The target is a protein adenylyltransferase, or possibly one domain of it, and the binder is an antibody Fv.

Target sequence: MITLQEIINTIRKLKDEIKKKYKVTSIGVFGSYIRAEQKEDSDIDILVDFADGADLIDLIELENFLIERLNFKVDVVPKRALREEFKDAILREVAYI

Starting design: VH: QVQLQESGPGLVKPSETLSLTCTVSGFPVSRNIWHWVRQAPGKGLEWLGVIDLPQKTYYNTPFTSRLTISVDTSKNQFSLKLSSVTAADTAVYYCARSKHSYLDHWGQGTLVTVSS VL: EIVLTQSPDFQSVTPKEKVTITCRASQSVETNLHWYQQKPDQSPKLLIKHGRFLESGIPSRFSGSGSGTDFTLTINSLEAEDAATYYCQQSRAYLFTFGQGTKLEIK

Here is the predicted structure of the unmutated complex.
Amino acid sequence: MITLQEIINTIRKLKDEIKKKYKVTSIGVFGSYIRAEQKEDSDIDILVDFADGADLIDLIELENFLIERLNFKVDVVPKRALREEFKDAILREVAYI
Amino acid sequence: QVQLQESGPGLVKPSETLSLTCTVSGFPVSRNIWHWVRQAPGKGLEWLGVIDLPQKTYYNTPFTSRLTISVDTSKNQFSLKLSSVTAADTAVYYCARSKHSYLDHWGQGTLVTVSS
Amino acid sequence: EIVLTQSPDFQSVTPKEKVTITCRASQSVETNLHWYQQKPDQSPKLLIKHGRFLESGIPSRFSGSGSGTDFTLTINSLEAEDAATYYCQQSRAYLFTFGQGTKLEIK
Repeated sequence: MITLQEIINTIRKLKDEIKKKYKVTSIGVFGSYIRAEQKEDSDIDILVDFADGADLIDLIELENFLIERLNFKVDVVPKRALREEFKDAILREVAYI
Repeated sequence: QVQLQESGPGLVKPSETLSLTCTVSGFPVSRNIWHWVRQAPGKGLEWLGVIDLPQKTYYNTPFTSRLTISVDTSKNQFSLKLSSVTAADTAVYYCARSKHSYLDHWGQGTLVTVSS
Repeated sequence: EIVLTQSPDFQSVTPKEKVTITCRASQSVETNLHWYQQKPDQSPKLLIKHGRFLESGIPSRFSGSGSGTDFTLTINSLEAEDAATYYCQQSRAYLFTFGQGTKLEIK
């Protein structure tokens, strides 16, 4: 099982490429990995802000890129897609990279 | 949990517009990625199109001139309109949600028959 | 358009056997390929995402492998309830497509 520190280190090394290639303005980890509640079948939850002009293709390609580089299940969530009932809790826990 | 249910007329006349609605419960329609997929009797799955955030649409090539996908946030629904239908448009129509690239939630499907 | 070709179209299978279904893409989809199961008169159900990751709640006898153009769905020790039609789906770039399907029947 991948550790939170491994996730953060890997994304930090790739951050410039992620921002340039996928129109990303911020990226962070949230969810079960931040809370140390992850199970074997848990996705790595990644919160992303996108620059104006980003679309579904940018999201799909970023998620695939992270799955390939982390070799693990990744769920990329755009900040604008956060469910309102969970938004405050997620934003308090997120570890921006 | 997210639940999807298709509704609309089961019979549509040739040359008219097929109109279906997907009612979403358990999640705001404005915060997800919504697809339409169809399956002609005895045939395979055919992806029709998607509406993403912020409601940009992408349609499968054969349908670009006939297909409209839209969202109604006040009713928590998204819709399909397919104009100028023929018998070849007879199919079970599914609405679905994606986590970007894969369809993890599907409606039950609704049969639409195009016949005189 | 990326065409997905599944093999075989149809297979009669015996319980407890290992079953392998393939999906070949007309051009590379990297890992953007997903597998679905559809039982008669039911909606499709997601099985495998990104070629290899098992969806939550799917039995461990299902597995997937491959990348690029060649992908495989494997059912180890088939059960009677696995009689269904299986579809691959790609999500590379802008147009999603499905394979033509592989029907498994119990014999």

The target site centres on a helix carrying hydrophobic Leu56, Ile57, Ile60 and Ile67 alongside Asn64 and acidic Glu61, Glu63 and Glu68. It continues across a strand bearing Asp75 to the segment from Arg80 to Glu84. Numbering is sequential along each chain and follows no antibody scheme. All structures and outcomes here are computed, with no measurements of binding behind them.

## Trial 1

Light-chain Glu30 hydrogen bonds to target Asn64 and lies near the like-charged Glu68, while light-chain Asn32 rests against Asn64. How does E30R/N32L, in CDR-L1, compare with the start?

Prediction: It far outperforms the start in silico and becomes the running best. Arg30 forms a salt bridge with target Glu68, and Leu32 contacts target Ile60 and Asn64. Turning repulsion into attraction and adding hydrophobic contact may both help, but the trial cannot separate them.

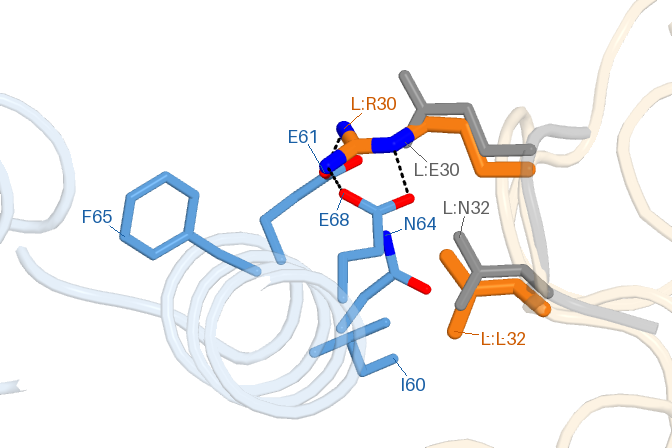
Light-chain E30R/N32L, with old side chains gray, new ones orange, and target Ile60, Glu61, Asn64 and Glu68 blue. Dashes in these pictures mark polar contacts in a single prediction; a bond that most other predictions lack is treated as absent in the text.

## Trial 2

Heavy-chain Asp52, in CDR-H2, touches target Leu56 and hydrogen bonds to its backbone. What does D52L do?

Prediction: The variant is far inferior by the score, and its placement on the target is uncertain. Leucine's side chain cannot make that hydrogen bond, which may be part of the reason.

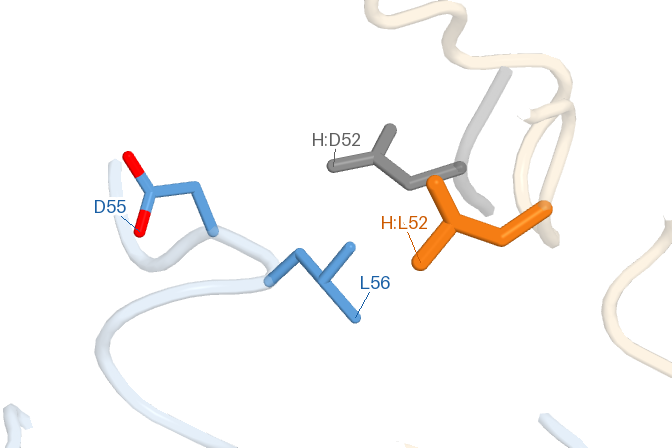
Heavy-chain D52L beside target Asp55 and Leu56.

## Trial 3

Heavy-chain Leu53 lies against target Pro78, Arg80 and Ala81, and light-chain Leu32 against target Ile60 and Asn64. What follows from L53V/L32Y?

Prediction: The pair underperforms heavily in silico, leaving no reliable model of the complex. Valine may reach too little of its patch, or tyrosine may crowd the helix. Either edit could be responsible.

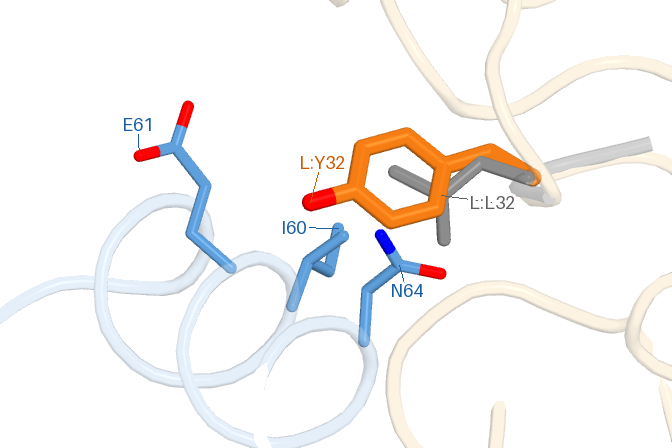
Light-chain L32Y near target Ile60, Glu61 and Asn64.

## Trial 4

Heavy-chain Asp52 hydrogen bonds to the backbone of target Leu56, and light-chain Arg30 pairs with target Glu68. How does D52N/R30E fare?

Prediction: By the score it is far inferior, and no binding arrangement emerges with confidence. Glutamate probably restores the repulsion with Glu68, while asparagine keeps aspartate's shape without its charge. Their separate costs are unknown.

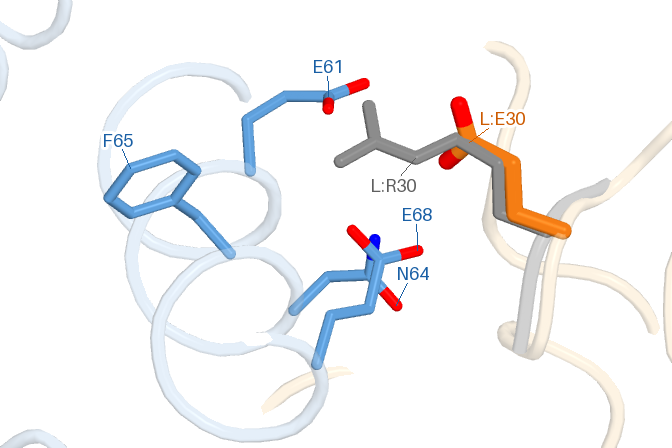
Light-chain R30E, overlaid on the earlier design's pose, with target Glu61, Asn64 and Glu68.

## Trial 5

Light-chain Phe53, in CDR-L2, sits against target Ile67, Phe72 and Lys73. What happens when F53Y adds a hydroxyl?

Prediction: It underperforms the running best in silico. Tyr53 keeps Ile67 and Lys73 but loses Phe72, and heavy-chain Leu53 loses target Pro78. The hydroxyl may be a poor match for the largely hydrophobic patch around the ring.

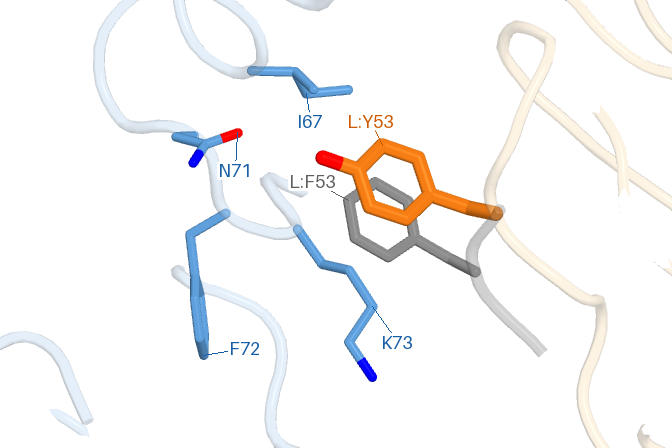
Light-chain F53Y with target Ile67, Asn71, Phe72 and Lys73.

## Trial 6

Heavy-chain Lys56, in CDR-H2, only grazes target Asp55. What is the effect of K56Y?

Prediction: This design is inferior by the score, by a wide margin. Tyr56 merely brushes target Ala54 and Asp55, while heavy-chain Arg31 and Leu53 lose target Ala81 and Pro78, respectively. Removing a positive charge near Asp55 may matter, but the contacts do not explain so large a drop.

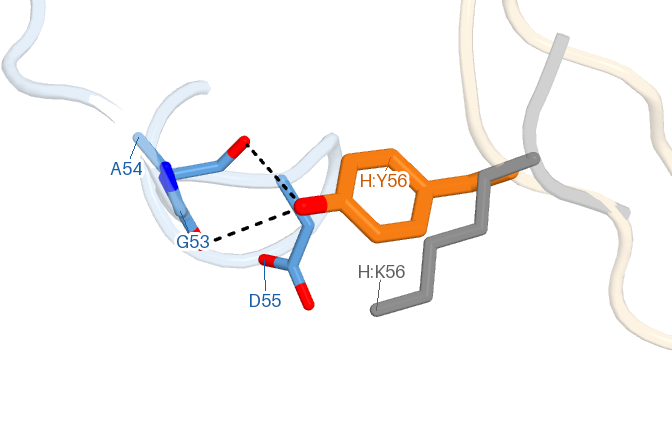
Heavy-chain K56Y near target Gly53, Ala54 and Asp55.

## Trial 7

Light-chain Phe53 still contacts target Ile67, Phe72 and Lys73. How does F53E, which puts an acid near that lysine, perform?

Prediction: In silico it underperforms severely, and the complex cannot be modelled with confidence. Any attraction to Lys73 apparently fails to compensate for the lost ring. Together with the tyrosine result, this suggests that the patch prefers a nonpolar partner.

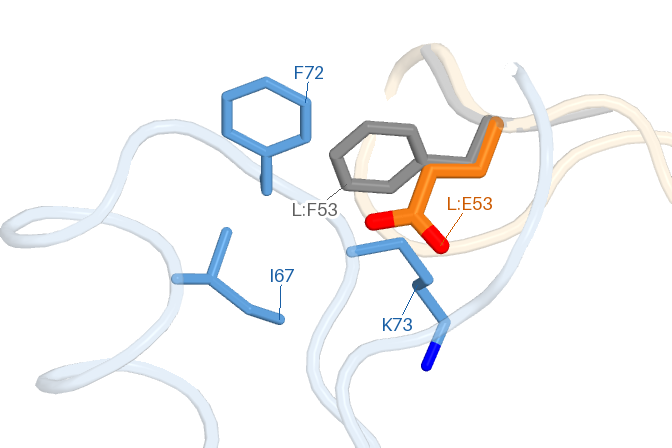
Light-chain F53E, overlaid on the earlier design's pose, with target Ile67, Phe72 and Lys73.

## Trial 8

Heavy-chain Ile33, in CDR-H1, leans on target Leu56. What comes of trimming one carbon with I33V?

Prediction: The result is inferior by the score. Val33 still reaches Leu56, but heavy-chain Arg31 loses target Ala81 and its hydrogen bond to the Arg80 backbone, and heavy-chain Leu53 loses target Pro78. Isoleucine's extra bulk may help seat the surrounding loops.

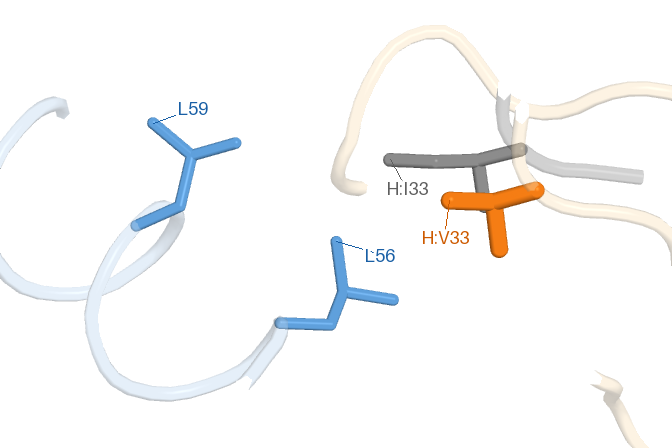
Heavy-chain I33V beside target Leu56 and Leu59.

## Trial 9

Light-chain Arg30 forms a salt bridge with target Glu68, and light-chain Arg52 hydrogen bonds to target Asn71. Where does R30T/R52L rank?

Prediction: It greatly underperforms the running best in silico. Thr30 trades the salt bridge for a hydrogen bond to target Asn64, Leu52 finds no lasting contact, and some heavy-chain contacts disappear. Losing either arginine's polar interaction could contribute.

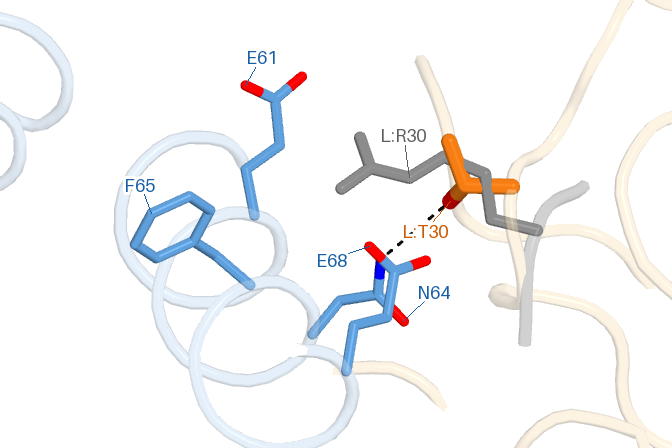
Light-chain R30T with target Glu61, Asn64 and Glu68.

## Trial 10

Heavy-chain Lys99, in CDR-H3, makes a salt bridge with target Asp75. How does K99N compare?

Prediction: Asparagine is far inferior by the score. It hydrogen bonds to Asp75, and several contacts elsewhere are lost, including that of heavy-chain Ser101 with target Ile60. A short, neutral amide probably cannot replace lysine's reach and charge.

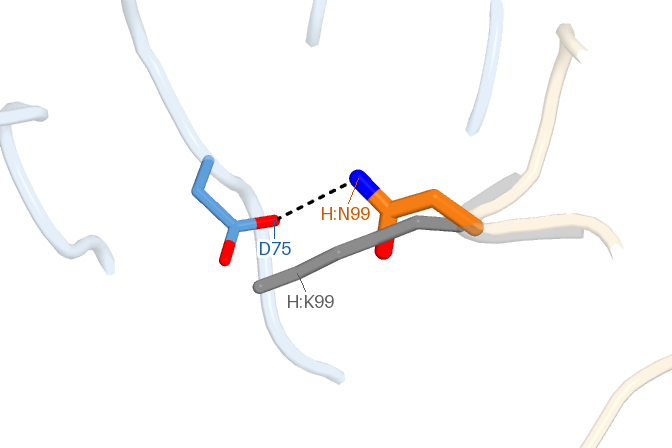
Heavy-chain K99N with target Asp75.

## Trial 11

Heavy-chain His100 touches target Leu59 and hydrogen bonds to the backbone of target Val76. What does H100Y bring?

Prediction: The edit underperforms in silico. Tyr100 keeps both interactions and adds packing against target Val76 and Pro78, while heavy-chain Asp52 stops packing against target Leu56. The contacts do not readily explain the result, so more contact need not mean a better design.

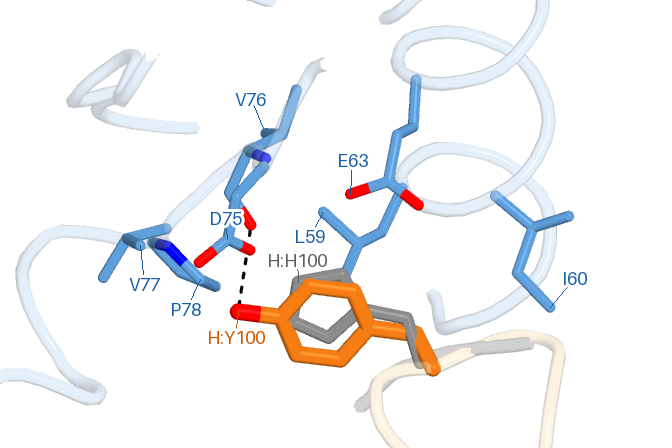
Heavy-chain H100Y among target Leu59, Glu63, Val76 and Pro78.

## Trial 12

Heavy-chain Pro54, in CDR-H2, makes only glancing contact with target Arg80. What is the effect of P54D?

Prediction: It is superior by the score and is carried forward in the running best. Asp54 forms a salt bridge with Arg80, although heavy-chain Asp52 no longer packs against target Leu56. The new charge pair is the likely source of the gain.

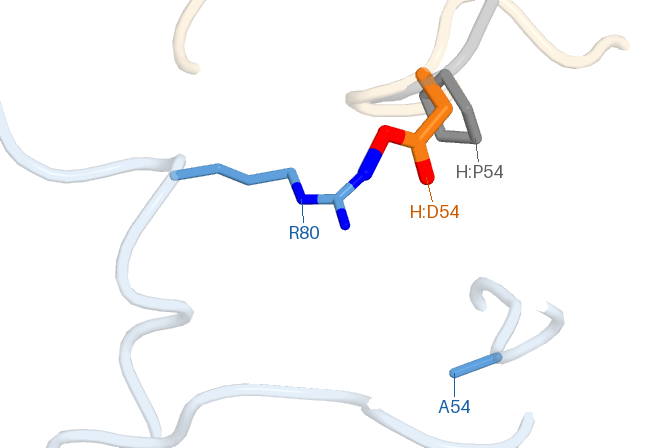
Heavy-chain P54D near target Ala54 and Arg80.

## Trial 13

Heavy-chain Val50, also in CDR-H2, rests on target Leu56. How does the larger side chain of V50W fare?

Prediction: Tryptophan underperforms by a large margin in silico. It still contacts Leu56, while heavy-chain Leu53 loses target Pro78 and heavy-chain His100 gains target Glu63. The bulky ring may shift the fit of the heavy chain.

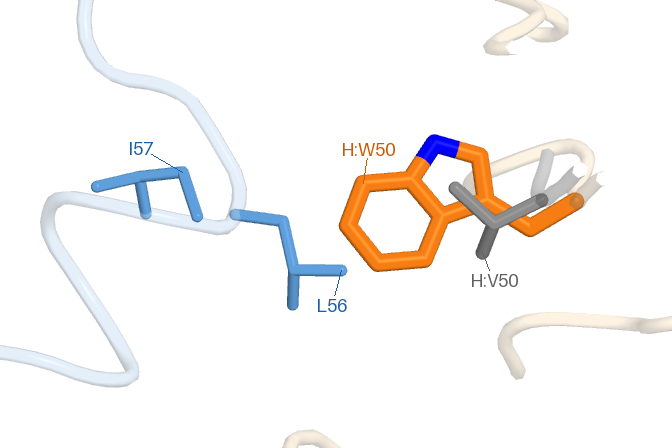
Heavy-chain V50W beside target Leu56 and Ile57.

## Trial 14

Light-chain Arg30 pairs with target Glu68, and light-chain Leu32 covers target Ile60 and Asn64. What happens with R30N/L32T?

Prediction: The variant is about level by the score, and the running best stays unchanged. Asn30 only skims Asn64 and Glu68, Thr32 hydrogen bonds to Asn64, and light-chain Phe96 loses Ile60. The new hydrogen bond may offset the losses, so arginine with leucine is not the only workable combination.

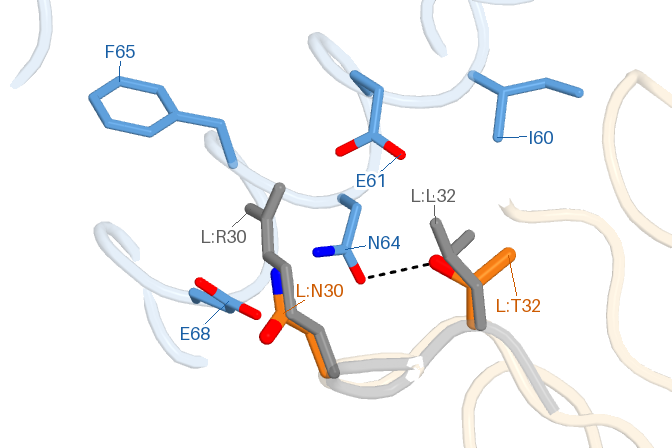
Light-chain R30N/L32T with target Ile60, Glu61, Asn64 and Glu68.

## Trial 15

Light-chain Ala93, in CDR-L3, scarcely reaches target Ile57. What does A93N do?

Prediction: It outperforms the running best in silico and is kept. Asn93 remains at the fringe of Ile57, while heavy-chain Tyr58 gains contact with target Leu56. The effect may be indirect, since the local contacts do not account for it.

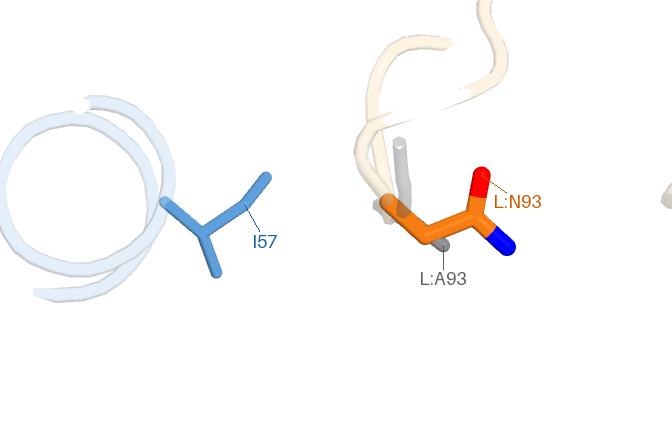
Light-chain A93N near target Ile57.

## The overall best

The best design carries heavy-chain P54D and light-chain E30R/N32L/A93N, and it is far superior to the start by the score. Its interface is predicted with confidence.

Final design: VH: QVQLQESGPGLVKPSETLSLTCTVSGFPVSRNIWHWVRQAPGKGLEWLGVIDLDQKTYYNTPFTSRLTISVDTSKNQFSLKLSSVTAADTAVYYCARSKHSYLDHWGQGTLVTVSS VL: EIVLTQSPDFQSVTPKEKVTITCRASQSVRTLLHWYQQKPDQSPKLLIKHGRFLESGIPSRFSGSGSGTDFTLTINSLEAEDAATYYCQQSRNYLFTFGQGTKLEIK

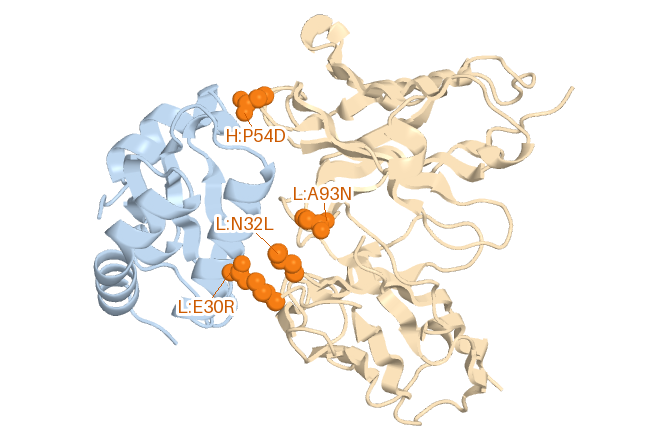
The whole final complex, with the target pale blue, the binder pale orange, and side chains that differ from the start as orange spheres.

## What this target wants

The predictions favor complementary charges. Heavy-chain Lys99 opposite target Asp75 and heavy-chain Asp54 opposite target Arg80 each have support from a single edit. Light-chain Arg30 pairs with target Glu61 and Glu68 in the final model, with light-chain Leu32 on Ile60, although asparagine and threonine together do about as well at these positions.

On the hydrophobic patches, they favor nonpolar side chains of fitting size: heavy-chain Ile33 and Val50 at target Leu56, and light-chain Phe53 at target Ile67 and Phe72. They also prefer heavy-chain His100 at the backbone of target Val76. Heavy-chain Asp52 and Lys56 and light-chain Asn93 are favored too, despite making little direct contact in the final model.

The predictions argue against neutralizing heavy-chain Lys99, making light-chain Phe53 more polar, shrinking heavy-chain Ile33, or placing tryptophan at heavy-chain position 50, leucine at 52, or tyrosine at 56 or 100. An acid at light-chain position 30, next to target Glu68, is probably also best avoided, though no trial tests it alone.